This minibinder is a single chain of 79 residues, designed against a nucleotidyltransferase domain-containing protein from Eubacteriales. Enzymes of this broad family transfer nucleotide groups onto other molecules. The target chain, or the domain of it used here, reads:

Target sequence: MKTRTRLENGDVAGFVSTIKEVLSSFPSIAFAYLYGSALESLVVGDVDIAVYFEAAVPPEGQIDMTLSLSANLSAKLGLEVDVRTLNQSPVGYRFEVTGGELLFSRDEHLRSEFVERTWQEYFDFKPQMEQNLRDLLAP

The starting design reads:

Starting design: SEEEIKRLQAKLMLLEAILYGVDDLIIAVKFFMKEHPDDDEEGERADKLLEQLSKAEKEIKREMKEIVREIKEIKEEEQ

No assay was run. The structures are computed, and every outcome described below, for better or worse, is a model's prediction of the effect on binding and not a measurement.

The binder is mostly two long helices joined by a short loop. In the model, helix 1 supplies most of the apolar contact. Leu12 and Glu16 pack on the target's Ile63, with Leu12 also reaching Leu67. Further along, Tyr20 lies against the target's Arg84, Ser89, Pro90 and Tyr93, and its side chain hydrogen-bonds to the backbone of Thr85. Asp23 forms a salt bridge with Arg84. Near the end of the helix, Phe31 meets Phe95, and Phe32 sits among Glu130, Leu133, Arg134 and Leu137.

Helix 2 covers the edges. Arg45 and Ala46 meet the target's C-terminal end around Leu137, Lys61 and Lys65 pair with the acidic Asp82 and Glu80, and Val68 rests on Leu67.

Each mutant below is compared with the reference, the best design so far. A mutant that ranks better becomes the new reference, and its change is carried forward; otherwise the reference stays as it was.

## Alanine 46 to methionine

The first mutant changes a small residue on helix 2 of the binder, alanine 46 to methionine. It is strongly disfavored by the calculation, and the starting design remains the reference.

In the reference, Ala46 packs on the target's Leu137, near the end of the target chain. Methionine is also apolar, so the character of the contact is not what changes; the size is. The model finds no placement of Met46 that it trusts, so its new contacts cannot be read. A plausible inference is that the longer side chain lacks room where alanine fits.

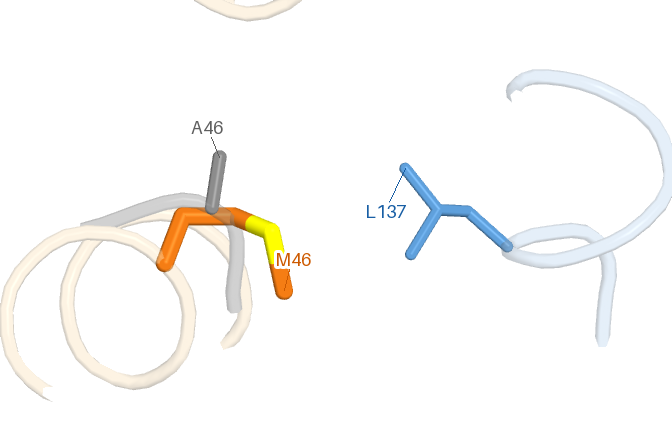
Close-up of alanine 46 to methionine, with the old side chain in gray, the new one in orange and the target's Leu137 in blue. The close-ups each come from a single predicted structure, whose polar contacts are dashed; the text counts only contacts that most of the models share.

## Aspartate 23 to tryptophan

This mutant carries the change aspartate 23 to tryptophan, in the middle of helix 1. It underperforms the reference in silico, so the starting design is kept.

Asp23 forms a salt bridge with the target's Arg84. Tryptophan has no charge to offer in return, and it is far bulkier. Its position is not predicted with confidence, so no replacement contact can be named. The lost charge pair, the added bulk or both may be responsible, and this mutant alone cannot separate them.

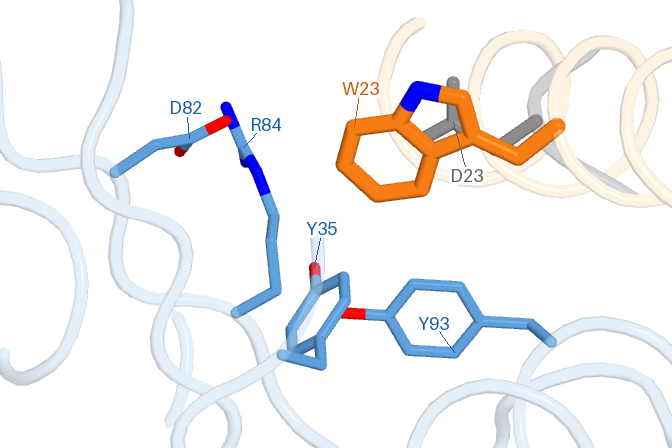
Close-up of aspartate 23 to tryptophan, with the target's Tyr35, Asp82, Arg84 and Tyr93.

## Aspartate 23 to leucine

The same position now takes a different side chain, in the change aspartate 23 to leucine. This mutant outperforms the starting design in silico and becomes the new reference.

The salt bridge with the target's Arg84 is lost here too, but Leu23 packs on the target's Tyr93. Since both replacements remove the charge, that loss cannot by itself account for the poor ranking of tryptophan. The likelier inference is that this spot suits an apolar side chain of moderate size, which can settle against the tyrosine.

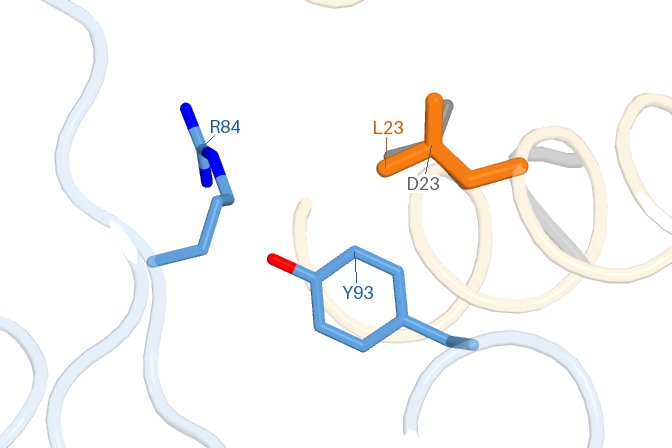
Close-up of aspartate 23 to leucine, with the target's Arg84 and Tyr93.

## Tyrosine 20 to phenylalanine

One turn earlier on helix 1 comes the change tyrosine 20 to phenylalanine, which removes a single hydroxyl group. The calculation favors it over the reference, and it is carried forward together with Leu23.

Tyr20 packs on the target's Ser89, Pro90 and Tyr93 and hydrogen-bonds to the backbone of Thr85. Phe20 gives up that hydrogen bond but keeps all three packing contacts, and it also lies against Arg84 and Thr85. The ring therefore seems to matter more here than the hydroxyl, presumably because the surroundings reward apolar contact.

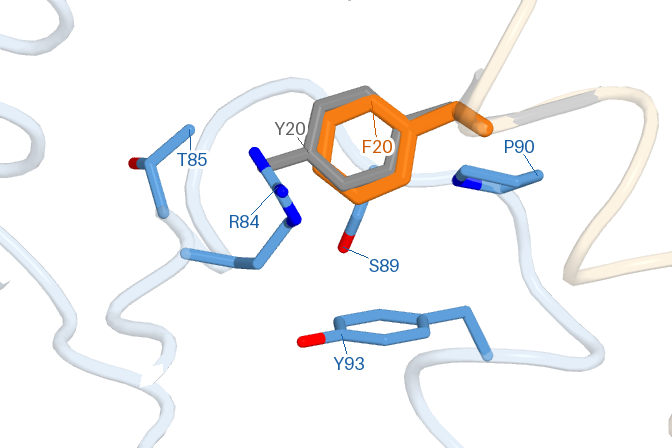
Close-up of tyrosine 20 to phenylalanine, with the target's Arg84, Thr85, Ser89, Pro90 and Tyr93.

## Arginine 45 to asparagine

On helix 2, the next mutant has the change arginine 45 to asparagine. Its ranking is about level with the reference, which therefore stands.

The side chain of Arg45 hydrogen-bonds to the backbone of the target's Leu137 and packs on Leu137 and Pro139. Asparagine is shorter and uncharged, yet it retains the hydrogen bond and the contact with Leu137. It no longer touches Pro139, although the binder's Glu41 now does. Keeping the polar link to the target's backbone probably explains why so little changes.

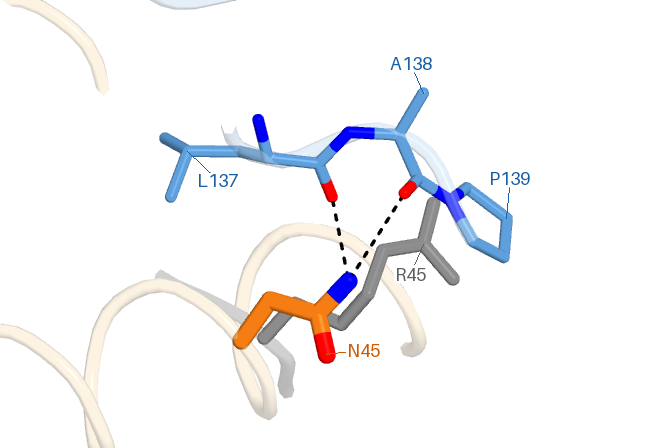
Close-up of arginine 45 to asparagine, with the target's Leu137, Ala138 and Pro139.

## Lysine 61 to threonine

Farther along helix 2 is the change lysine 61 to threonine. This mutant is disfavored by the calculation, and the reference does not move.

In the reference, Lys61 forms salt bridges with two acidic target residues, Asp46 and Asp82. Threonine, short and neutral, hydrogen-bonds to the target's Arg84 instead. Around it, the binder's Leu23 now packs on Arg84, and Glu57 forms a salt bridge with Arg84 while sitting close to the like-charged Asp82. The binder's Glu42 also loses its contact with Leu137. The simplest inference is that a positive charge is missed beside the two aspartates.

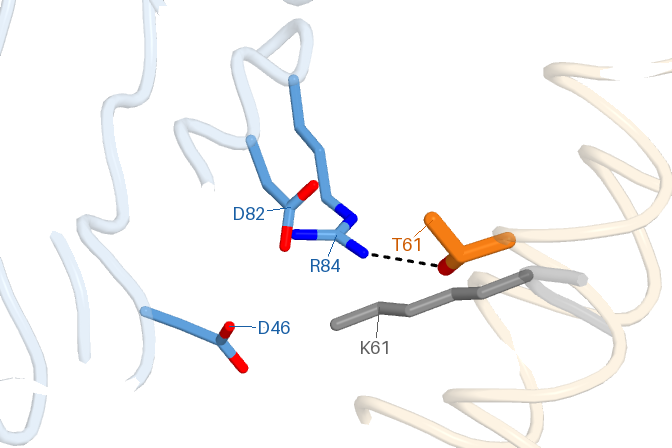
Close-up of lysine 61 to threonine, with the target's Asp46, Asp82 and Arg84.

## Lysine 61 to tyrosine

A large aromatic residue is placed at the same site by the change lysine 61 to tyrosine. It, too, ranks below the reference, which is retained.

Tyr61 is not short of contacts: it packs on the target's Leu67 and Asp82 and hydrogen-bonds to Ser70. Elsewhere, the binder's Leu23 packs on Arg84 and Glu57 forms a salt bridge with it. What tyrosine cannot do is replace the two salt bridges of Lys61. As with threonine, the loss of positive charge next to Asp46 and Asp82 is the likely cost.

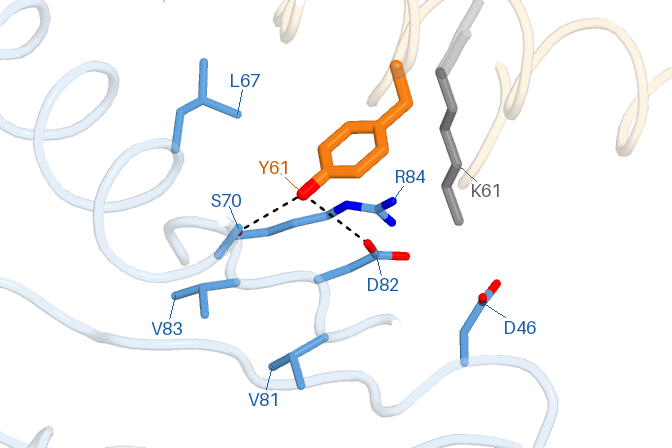
Close-up of lysine 61 to tyrosine, with the target's Asp46, Leu67, Ser70, Val81, Asp82, Val83 and Arg84.

## Phenylalanine 32 to methionine

Near the end of helix 1, this mutant makes the change phenylalanine 32 to methionine. It underperforms in silico, leaving the reference in place.

Phe32 packs on four target residues: Glu130, Leu133, Arg134 and Leu137. Met32 keeps only the two leucines. Nearby binder residues rearrange, with Val29 reaching Leu133, Phe31 reaching Tyr122 and Leu49 reaching Leu137, while Glu42 and Ala46 lose their contacts with Leu137. Methionine is apolar but has no ring, and the flat aromatic surface may be what is missed.

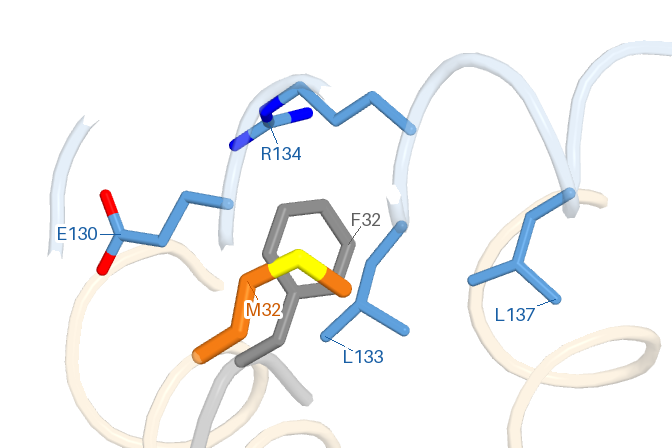
Close-up of phenylalanine 32 to methionine, with the target's Glu130, Leu133, Arg134 and Leu137.

## Phenylalanine 32 to histidine

A smaller, more polar ring comes in with the change phenylalanine 32 to histidine. The calculation places this mutant about even with the reference, so phenylalanine stays.

His32 packs on the target's Leu133 and hydrogen-bonds to Glu130, but it loses the contacts with Arg134 and Leu137. The binder's Leu25 now packs on Leu136, and Ala28 on Leu133. Together with the methionine mutant, this suggests that an aromatic side chain is useful here, and that a polar one can be accepted when it finds a partner such as Glu130.

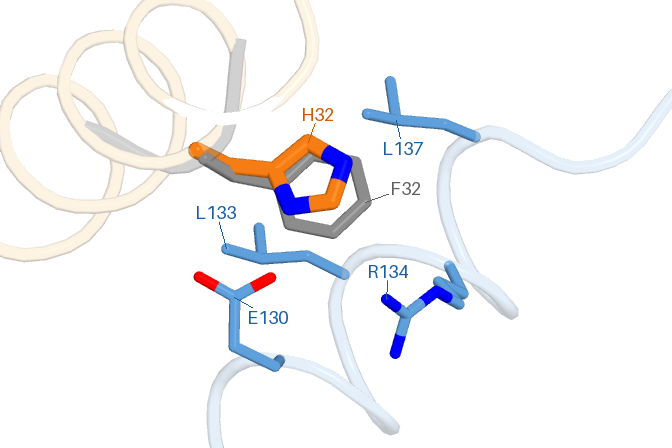
Close-up of phenylalanine 32 to histidine, with the target's Glu130, Leu133, Arg134 and Leu137.

## Arginine 45 to leucine

Position 45 on helix 2 is now given an apolar residue, by the change arginine 45 to leucine. The result is disfavored by the calculation, and Arg45 is retained.

Leu45 still packs on the target's Leu137, but it loses the hydrogen bond to that residue's backbone and the contact with Pro139. Glu42 also loses its contact with Leu137, while the binder's Gln9, far away on helix 1, gains a hydrogen bond to Asp64. Asparagine held on to the backbone hydrogen bond and ranked level; leucine cannot form it and ranks lower. That contrast points to the polar link as the feature worth keeping.

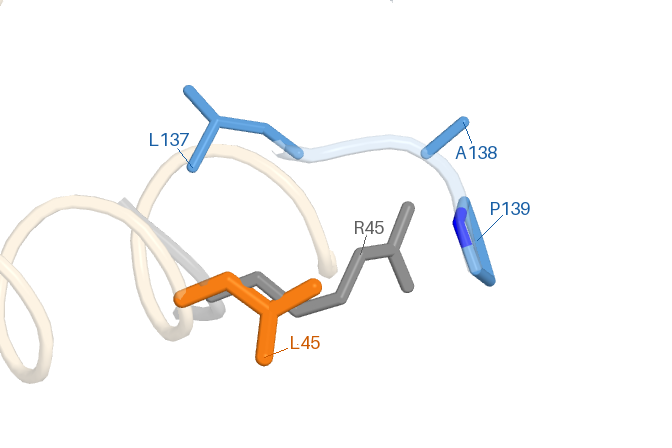
Close-up of arginine 45 to leucine, with the target's Leu137, Ala138 and Pro139.

## Leucine 12 to valine

Early in helix 1, the change leucine 12 to valine trims an apolar side chain slightly. The mutant and the reference come out about equal, and leucine is kept.

In the current reference, Leu12 packs on the target's Leu67, and Val12 does the same. Both residues are apolar and differ little in size, which likely explains the small effect.

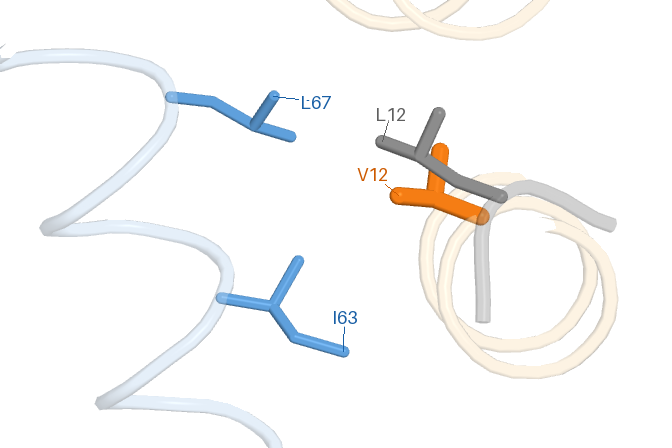
Close-up of leucine 12 to valine, with the target's Ile63 and Leu67.

## Lysine 58 to asparagine

The change lysine 58 to asparagine falls on helix 2, at the margin of the interface. No real difference from the reference is predicted, and the reference stands.

Lys58 packs on the target's Lys2, a residue of the same charge. Asn58 makes no lasting contact with the target. A contact between two positive charges probably contributes little, so little is lost with it.

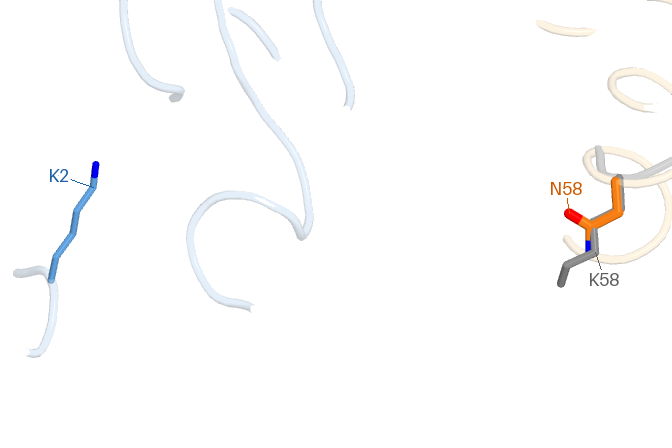
Close-up of lysine 58 to asparagine, with the target's Lys2.

## Glutamate 16 to leucine

On helix 1, the change glutamate 16 to leucine swaps a charged residue for an apolar one. This mutant is strongly disfavored by the calculation, and Glu16 remains.

Glu16 packs on the target's Ile63, and so does Leu16. Nearby, the binder's Met13 gains contact with Pro59 and Leu23 with Arg84, while Leu12 loses Leu67. On paper, an apolar residue should suit an isoleucine, and the modest reshuffling does not explain so large a drop. The cause remains open.

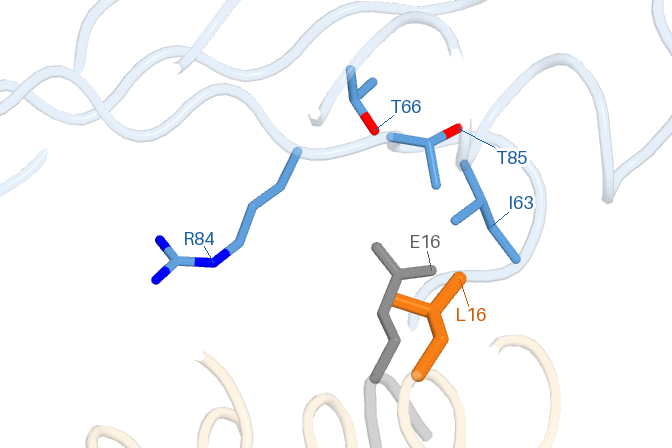
Close-up of glutamate 16 to leucine, with the target's Ile63, Thr66, Arg84 and Thr85.

## Valine 68 to histidine

Toward the end of helix 2, the change valine 68 to histidine puts a polar ring in place of a small apolar side chain. The mutant outperforms the reference in silico by a large margin and becomes the new reference.

Val68 packs only on the target's Leu67. His68 keeps that contact, adds one with the target's Ser68 and hydrogen-bonds to Asp64. Two other contacts appear as well: the binder's Lys72 forms a salt bridge with Asp64, and Met13 packs on Pro59. Histidine can engage the acidic Asp64 in a way valine cannot, which probably helps, though the share owed to each new contact is unknown.

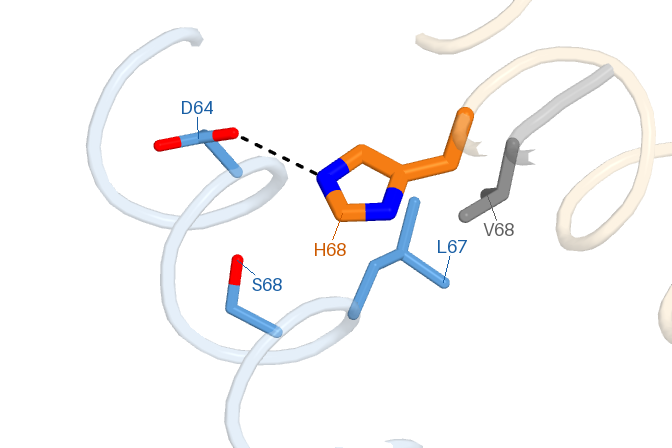
Close-up of valine 68 to histidine, with the target's Asp64, Leu67 and Ser68.

## Alanine 28 to asparagine

Back on helix 1, the next mutant has the change alanine 28 to asparagine. It is neither favored nor disfavored to any real degree, and alanine stays in the reference.

Ala28 packs on the target's Met129, and Asn28 maintains that contact. The only loss seen is elsewhere, where the binder's Met13 no longer touches Pro59. Asparagine is still a fairly small residue, which may be why the site accepts it.

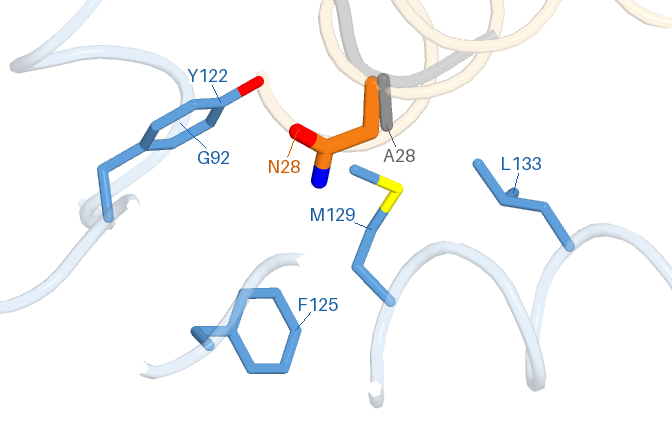
Close-up of alanine 28 to asparagine, with the target's Gly92, Tyr122, Phe125, Met129 and Leu133.

## Lysine 61 to threonine, with histidine 68 present

The change lysine 61 to threonine is now made on the reference that contains His68. This time the mutant ranks about the same as its reference, which is kept.

Here Lys61 pairs with the target's Asp82 alone, not with Asp46 as well. Thr61 again hydrogen-bonds to Arg84, Leu23 again packs on Arg84, and Glu57 again bridges to Arg84 close to Asp82. Leu19 loses its contact with Arg84, and Lys72 its salt bridge with Asp64. With one salt bridge at stake at this position rather than two, lysine may simply have less to lose, so the value of this charge seems to depend on its surroundings.

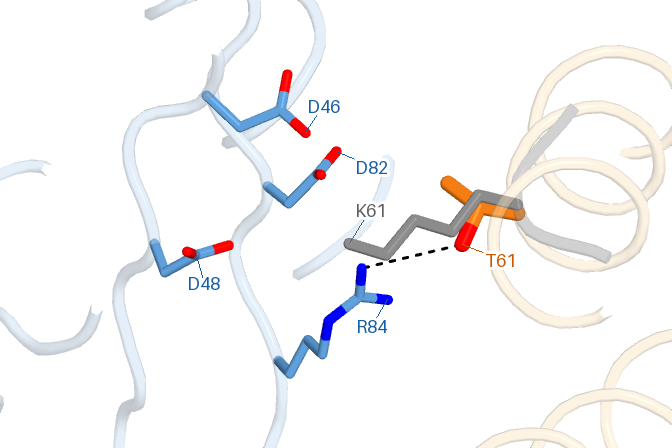
Close-up of lysine 61 to threonine in the design with His68, with the target's Asp46, Asp48, Asp82 and Arg84.

## The final design

The best design overall is the valine 68 to histidine mutant, which also carries leucine 23 and phenylalanine 20. It is predicted to be far better than the starting design, and its modelled interface is confident.

Final design: SEEEIKRLQAKLMLLEAILFGVLDLIIAVKFFMKEHPDDDEEGERADKLLEQLSKAEKEIKREMKEIHREIKEIKEEEQ

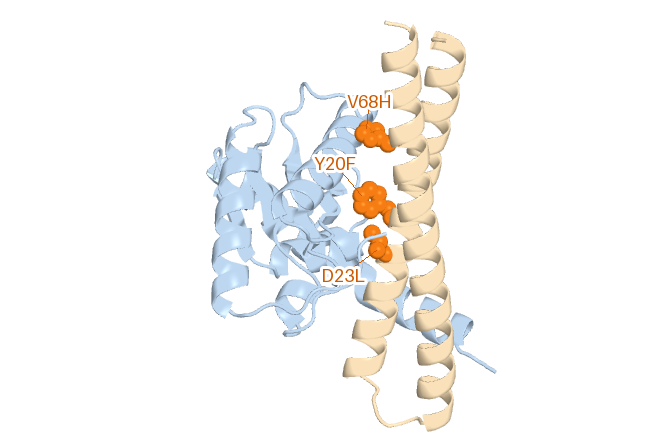
The whole final complex, with the target in pale blue, the binder in pale orange and the side chains that differ from the start, Phe20, Leu23 and His68, as orange spheres.

## What this target wants from a binder

The predictions favor an apolar face on helix 1. Position 20 does best with an aromatic ring free of a hydroxyl, set against the target's Thr85, Ser89, Pro90 and Tyr93. Position 23 favors leucine on Tyr93, but not bulky tryptophan. Position 32 favors a ring over methionine, and histidine serves about as well as phenylalanine. Leu19, Ile27 and Phe31 also line this face in the model, but no replacement was tried there.

Helix 2 needs more polar chemistry. At position 68, histidine beside the target's Asp64 is strongly favored over valine, although the Lys72 salt bridge that arrived with it may share the credit. Position 45 favors a side chain that can hydrogen-bond to the backbone of Leu137, as arginine and asparagine do and leucine does not. Lysine 61 suits the acidic ground near Asp82, but threonine costs something in one setting and almost nothing in another.

Some substitutions are best avoided, as the predictions have it. Methionine at position 46 is strongly disfavored, perhaps for want of space. Leucine at position 16 is too, for reasons the contacts do not reveal, so glutamate is the safer choice there. Positions 12, 28 and 58 tolerate the single change tried at each. The broader lesson is to match each side chain to its immediate neighbors: apolar groups of the right size along helix 1, and polar or positively charged ones where helix 2 meets exposed backbone and acidic residues.